The target is translation initiation factor IF-1 from Chlorobium luteolum, a small protein that helps bacterial ribosomes begin protein synthesis.

Target sequence: MAKEEAIEIEGVILEALPNAQFKVKLENSLEVLAHVSGKIRMHYIRILPGDKVKVQISPYDISKGRITYRYK

The site combines strand residues I7 to E10, L26, S29 and L30 with loop residues E27, N28, P59, Y60 and I62, mixing hydrophobic and polar side chains. The binder is a nanobody, numbered sequentially along its chain rather than by an antibody scheme.

Starting nanobody: QVQLQESGGGLVQPGGSLRLSCAASGTTLSRSITGWYRQAPGKERELVASILPLGLTNYAESVEGRFTISRDNVKNTLYLQMNSLKPEDTAMYYCRDFNRGSWGQGTQVTVSS

Folding the sequences together gives this model.
């Protein structure tokens, strides 16, 4: 996926929720509910509160995001 | 390459108003999350306001009700209207494209009697 086709923004995990969902505080201070991408799910990457992540957001529905990368 | 150029800063008395501008090239502001940060001497940069592609805005509590972020998609320019300015608003103000991680060079705002 080309970077220009999605809105990407960094954020920090606030809270882990059931079913591999997370509350994320984005760099612009908005909070979104995000789920992990397929690659993250397939590799069982653990995501914990405090982790820095990259989140893809739809410009048409900012209430949901998709975590595509975990920094460490 | 993304270029962001801020302007509109200056010296103003408490209670005054200023409008900051950020002209962008190499990026399309209407497709990005963009915003304003400020940095006072001896302090870390702090988020002031952001705007999403469809126009949803977010403000720091310290400026809510006094500052308004907006965007002109034709001119590809981001604005910050600052009203009821206080000495505490004195800082270098920076434009940021959150998608590209880009910063402008900054424009100084000084609120002083």

All structures and binding effects here are computed predictions, with no experimental measurements behind them. Each mutant is compared with the working design, the best so far, and its mutations are kept only if it ranks higher.

## R96K

R96K, in the binder's CDR3, leaves the ranking about level. Lysine keeps arginine's salt bridge to target E27, although binder Y37 loses its hydrogen bond to that glutamate. Either positive side chain appears to serve.

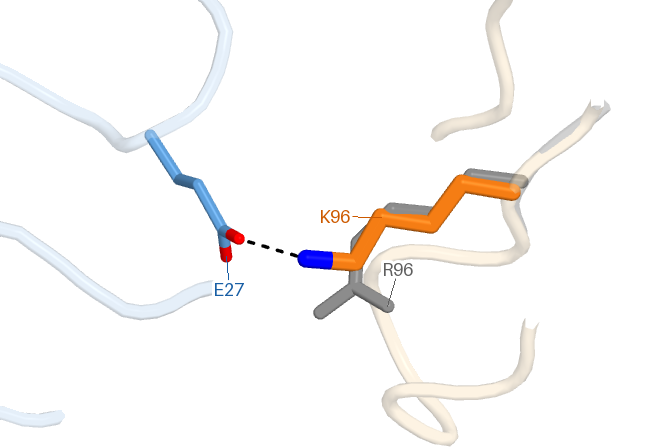
R96K beside target E27, with the old side chain gray, the new one orange and target residues blue. Here and below, any dashes link polar atoms that lie close in one sampled model; some don't hold up in repeat predictions, and the text doesn't count them.

## N99W

The CDR3 mutant N99W ranks lower. Asparagine rests against target I7, whereas the tryptophan mutant cannot be placed reliably on the target. The large indole may not fit beside this strand.

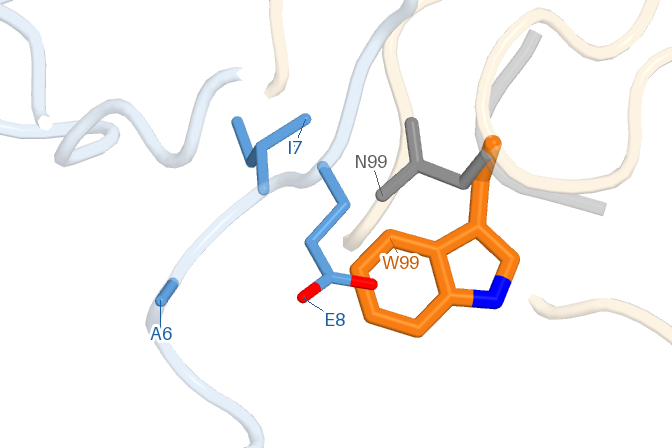
N99W with target A6, I7 and E8.

## S50D/N58T

Together, S50D/N58T in CDR2 lower the ranking. Binder S50 hydrogen-bonds to target N28, while binder N58 bonds to that residue's backbone and touches target L30. The mutant's binding mode is uncertain, and the two effects cannot be separated here.

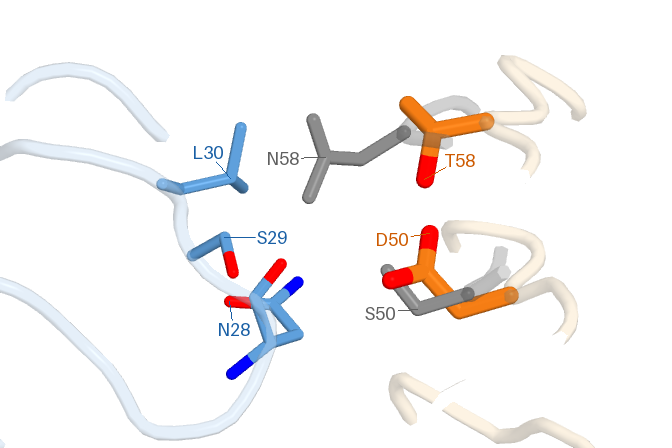
S50D/N58T with target N28, S29 and L30.

## L54R/L56V

L54R/L56V, also in CDR2, ranks about the same. Valine preserves leucine's contact with target I62, but arginine only grazes target P59, and binder P53 loses contact with it too. Packing on this proline seems dispensable.

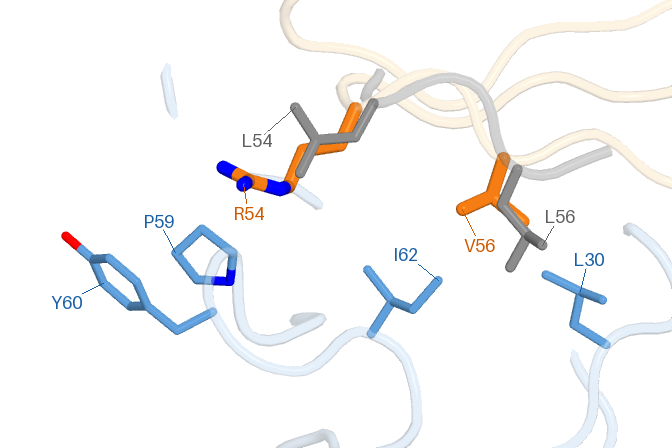
L54R/L56V with target L30, P59, Y60 and I62.

## N58K

With N58K, the ranking is essentially unchanged. The hydrogen bond to the backbone of target N28 disappears, and lysine lies against target S29 and L30. Its long aliphatic stem may make up for the lost bond.

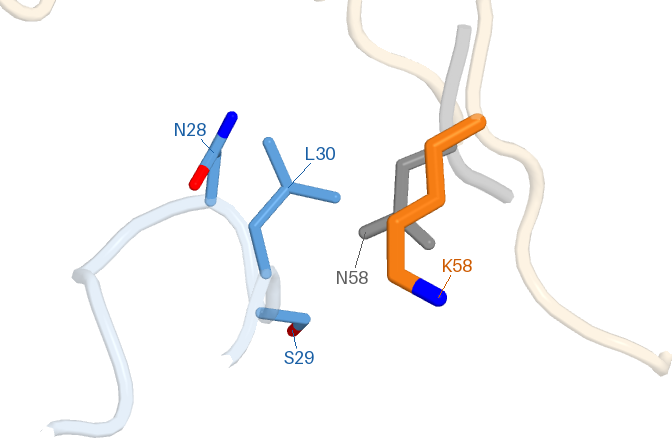
N58K with target N28, S29 and L30.

## L54Y/R96N

The mutant L54Y/R96N ranks lower. It puts a ring where leucine meets target P59 and removes the charge that pairs with target E27. No dependable pose emerges. Losing the salt bridge is a plausible cause, but the tyrosine could also contribute.

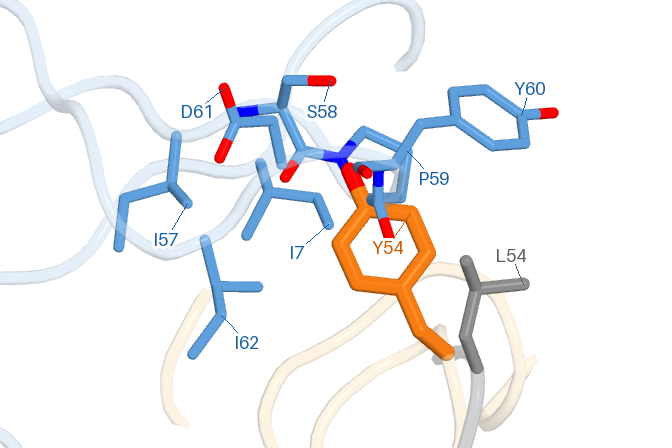
L54Y, with the mutant laid onto the earlier design's pose, near target I7 and I57 to I62.

## L52D/F98Y

A lower ranking follows L52D/F98Y. Binder L52 originally covers target L30 and I62, and binder F98 lies against target I9, E27 and N28. The modelled complex becomes uncertain. A carboxylate among hydrophobic groups could be costly, as could a crowded hydroxyl, and neither is tested alone.

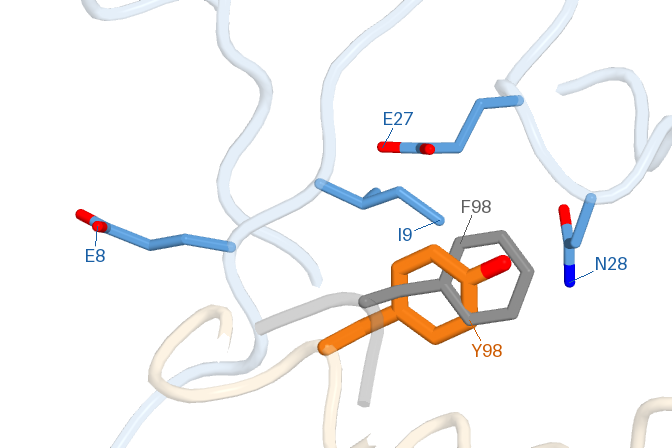
F98Y with target E8, I9, E27 and N28.

## S50I

S50I ranks about level with the working design. The pose shifts as isoleucine trades serine's hydrogen bond to target N28 for packing on target I62. Binder I33 moves from target I9 and N28 to P59, and binder L47 leaves N28. Meanwhile, binder Y37 packs against target E27 and binder E44 hydrogen-bonds to N28, so the rearrangement may offset the losses. The starting nanobody remains the working design.

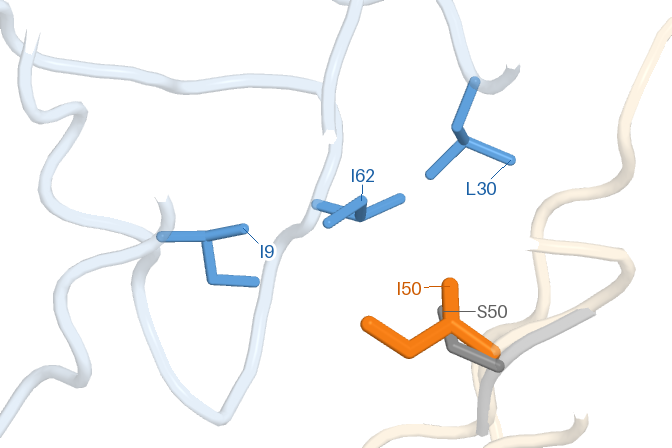
S50I, with the old binder laid onto the new pose, near target I9, L30 and I62.

## N99T/G101L

N99T/G101L, in CDR3, ranks higher. Where asparagine touched target I7, threonine hydrogen-bonds to the backbone of target E8. Leucine reaches target E10, where glycine made no lasting contact, and binder Y37 gains a bond to the backbone of target E27. The pair seems to extend the interface along the strand, though neither mutation can be credited alone. Both enter the working design.

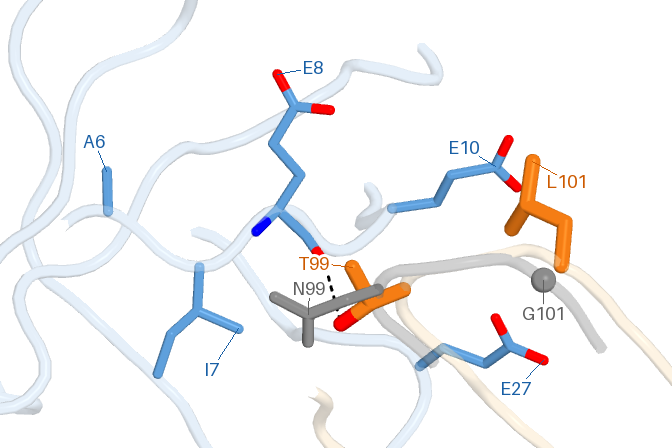
N99T/G101L with target A6, I7, E8, E10 and E27.

## L52Y

The ranking rises with L52Y in CDR2. Tyrosine retains leucine's packing on target L30 and I62 and adds a hydrogen bond to target N28, while binder I33 loses contact with N28. A hydrophobic ring with a polar tip plausibly suits this mixed surface. Y52 is carried forward.

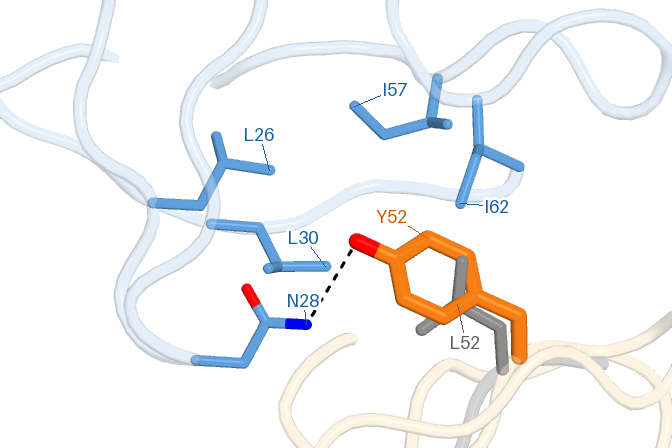
L52Y with target L26, N28, L30, I57 and I62.

## I33V

I33V, in CDR1, ranks lower. Isoleucine spans target I7 and I9, but the shorter valine reaches only I9. New packing by binder S50 on target N28 and binder L54 on target P59 apparently does not compensate.

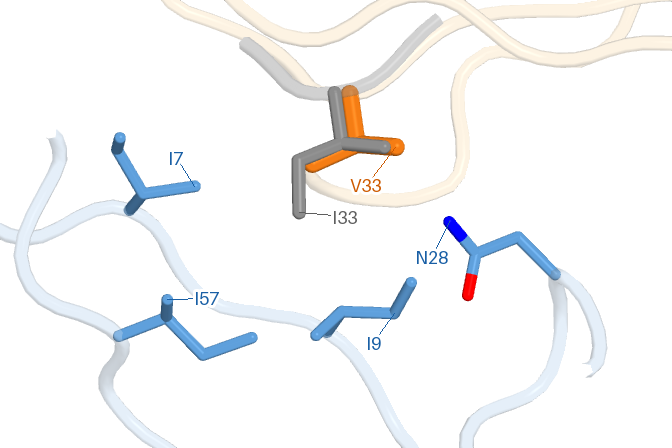
I33V with target I7, I9, N28 and I57.

## Y52H

Y52H drops far lower in the ranking. Histidine still touches target I62 but loses both the contact with target L30 and the hydrogen bond to target N28, against which binder S50 now packs. The smaller, more polar ring probably cannot span the patch.

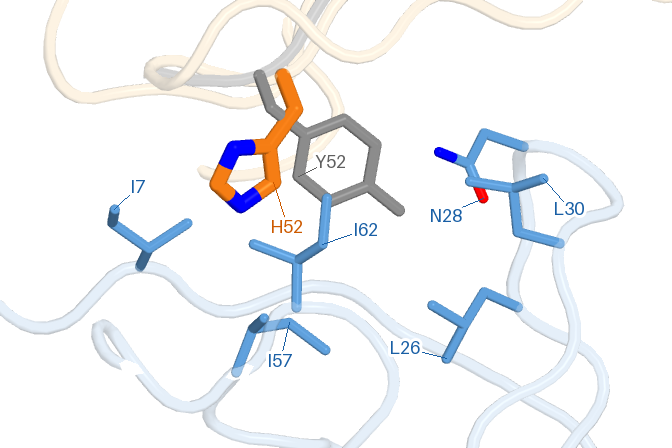
Y52H with target I7, L26, N28, L30, I57 and I62.

## S50G

The mutant S50G ranks much lower. Serine's hydrogen bond to target N28 goes, and glycine makes no consistent contact. Isoleucine offered replacement packing in an earlier design, whereas glycine offers none and may also loosen the backbone.

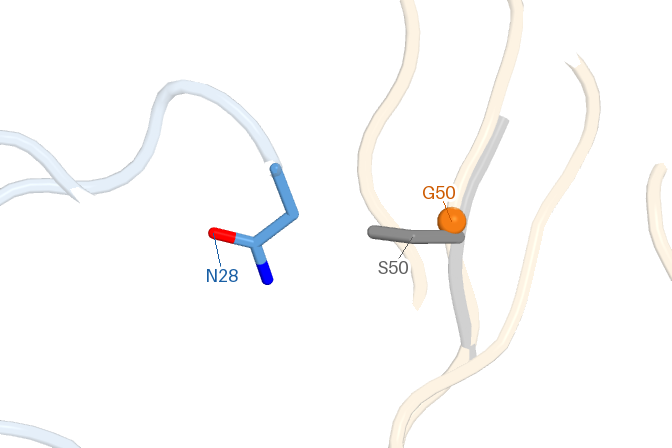
S50G with target N28.

## S50D

On its own, S50D ranks far lower. Serine's bond to target N28 gives way to a complex with no reliable pose. Burying a charge here is probably unfavorable, which could also account for the S50D/N58T result.

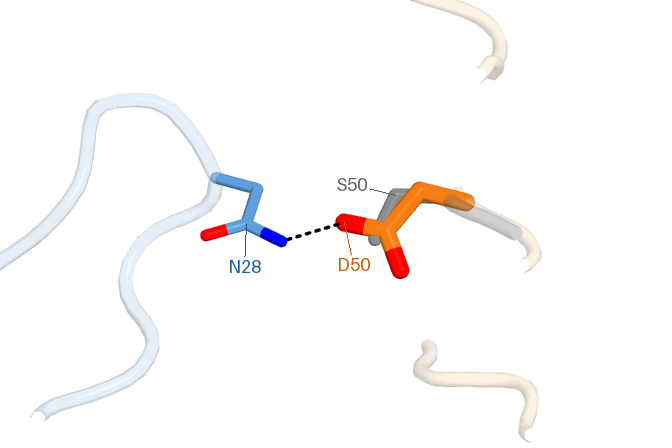
S50D with target N28.

## F98M

F98M, in CDR3, ranks far higher. Methionine touches the same target residues as phenylalanine: I9, E27 and N28. Binder Y37 now packs against target E27 and hydrogen-bonds to its side chain instead of its backbone. A flexible chain may fit more closely than a rigid ring, but the contacts alone do not explain so large a gain. M98 joins the working design.

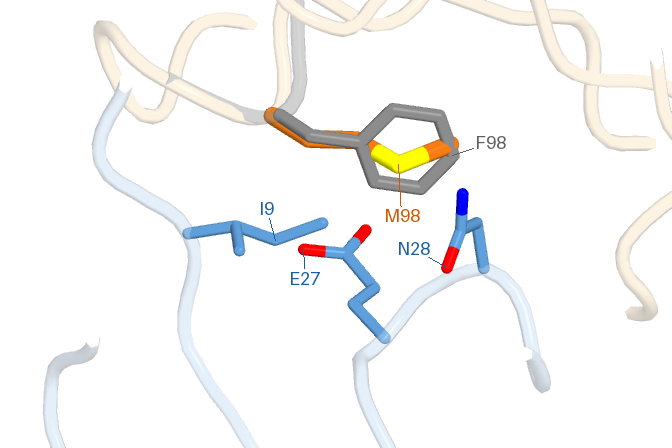
F98M with target I9, E27 and N28.

## S50N/M98K

The ranking falls far lower with S50N/M98K. It enlarges the serine bonded to target N28 and puts a charge where methionine meets target I9, E27 and N28. No pose can be trusted. Although E27 is acidic, lysine may be poorly accommodated beside I9, and the asparagine could equally be responsible.

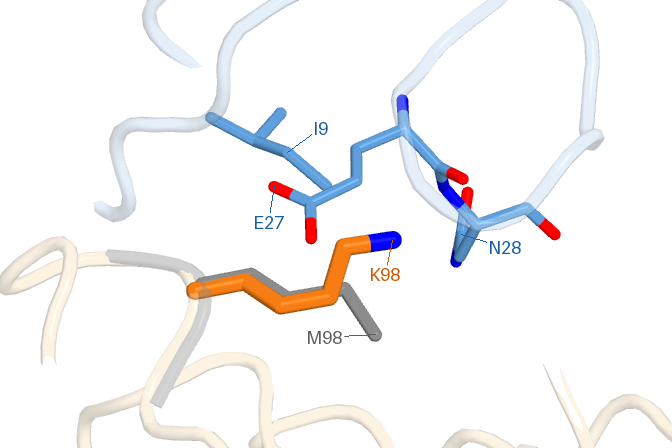
M98K, with the mutant laid onto the earlier design's pose, near target I9, E27 and N28.

## What the target wants

The best design carries L52Y/F98M/N99T/G101L. It ranks far higher than the starting nanobody, and its interface is predicted with confidence.

Final nanobody: QVQLQESGGGLVQPGGSLRLSCAASGTTLSRSITGWYRQAPGKERELVASIYPLGLTNYAESVEGRFTISRDNVKNTLYLQMNSLKPEDTAMYYCRDMTRLSWGQGTQVTVSS

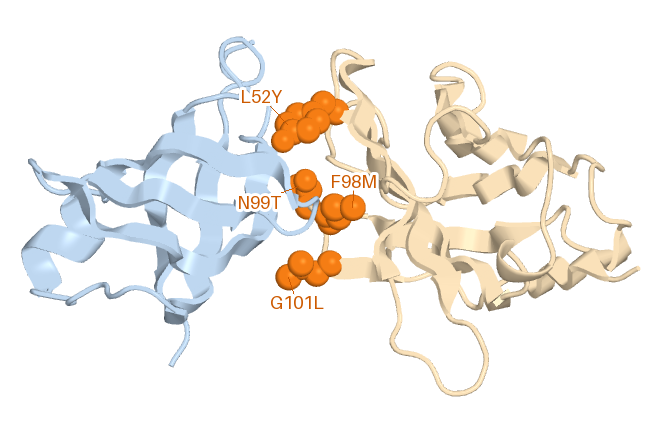
The whole final complex, with the target pale blue, the binder pale orange and side chains that differ from the start as orange spheres.

The predictions favor a binder that surrounds target E27 and N28 with polar partners and covers the hydrophobic residues beside them. Target N28 takes hydrogen bonds from binder S50, Y52 and N58, while target E27 pairs with binder Y37 and a positive side chain at position 96.

On one flank, binder position 52 favors tyrosine, which also covers target L30 and I62. On the other, position 33 favors isoleucine, long enough to span target I7 and I9, and position 98 favors flexible, uncharged methionine. Binder T99 and L101 together extend the contact to target E8 and E10. Positions 54, 56 and 58 tolerate some change.

The predictions argue against glycine or aspartate at binder position 50, histidine at 52, valine at 33 and tryptophan at 99. Adding charge at 52 or 98, or removing it at 96, also looks risky, though that evidence comes only from paired mutations.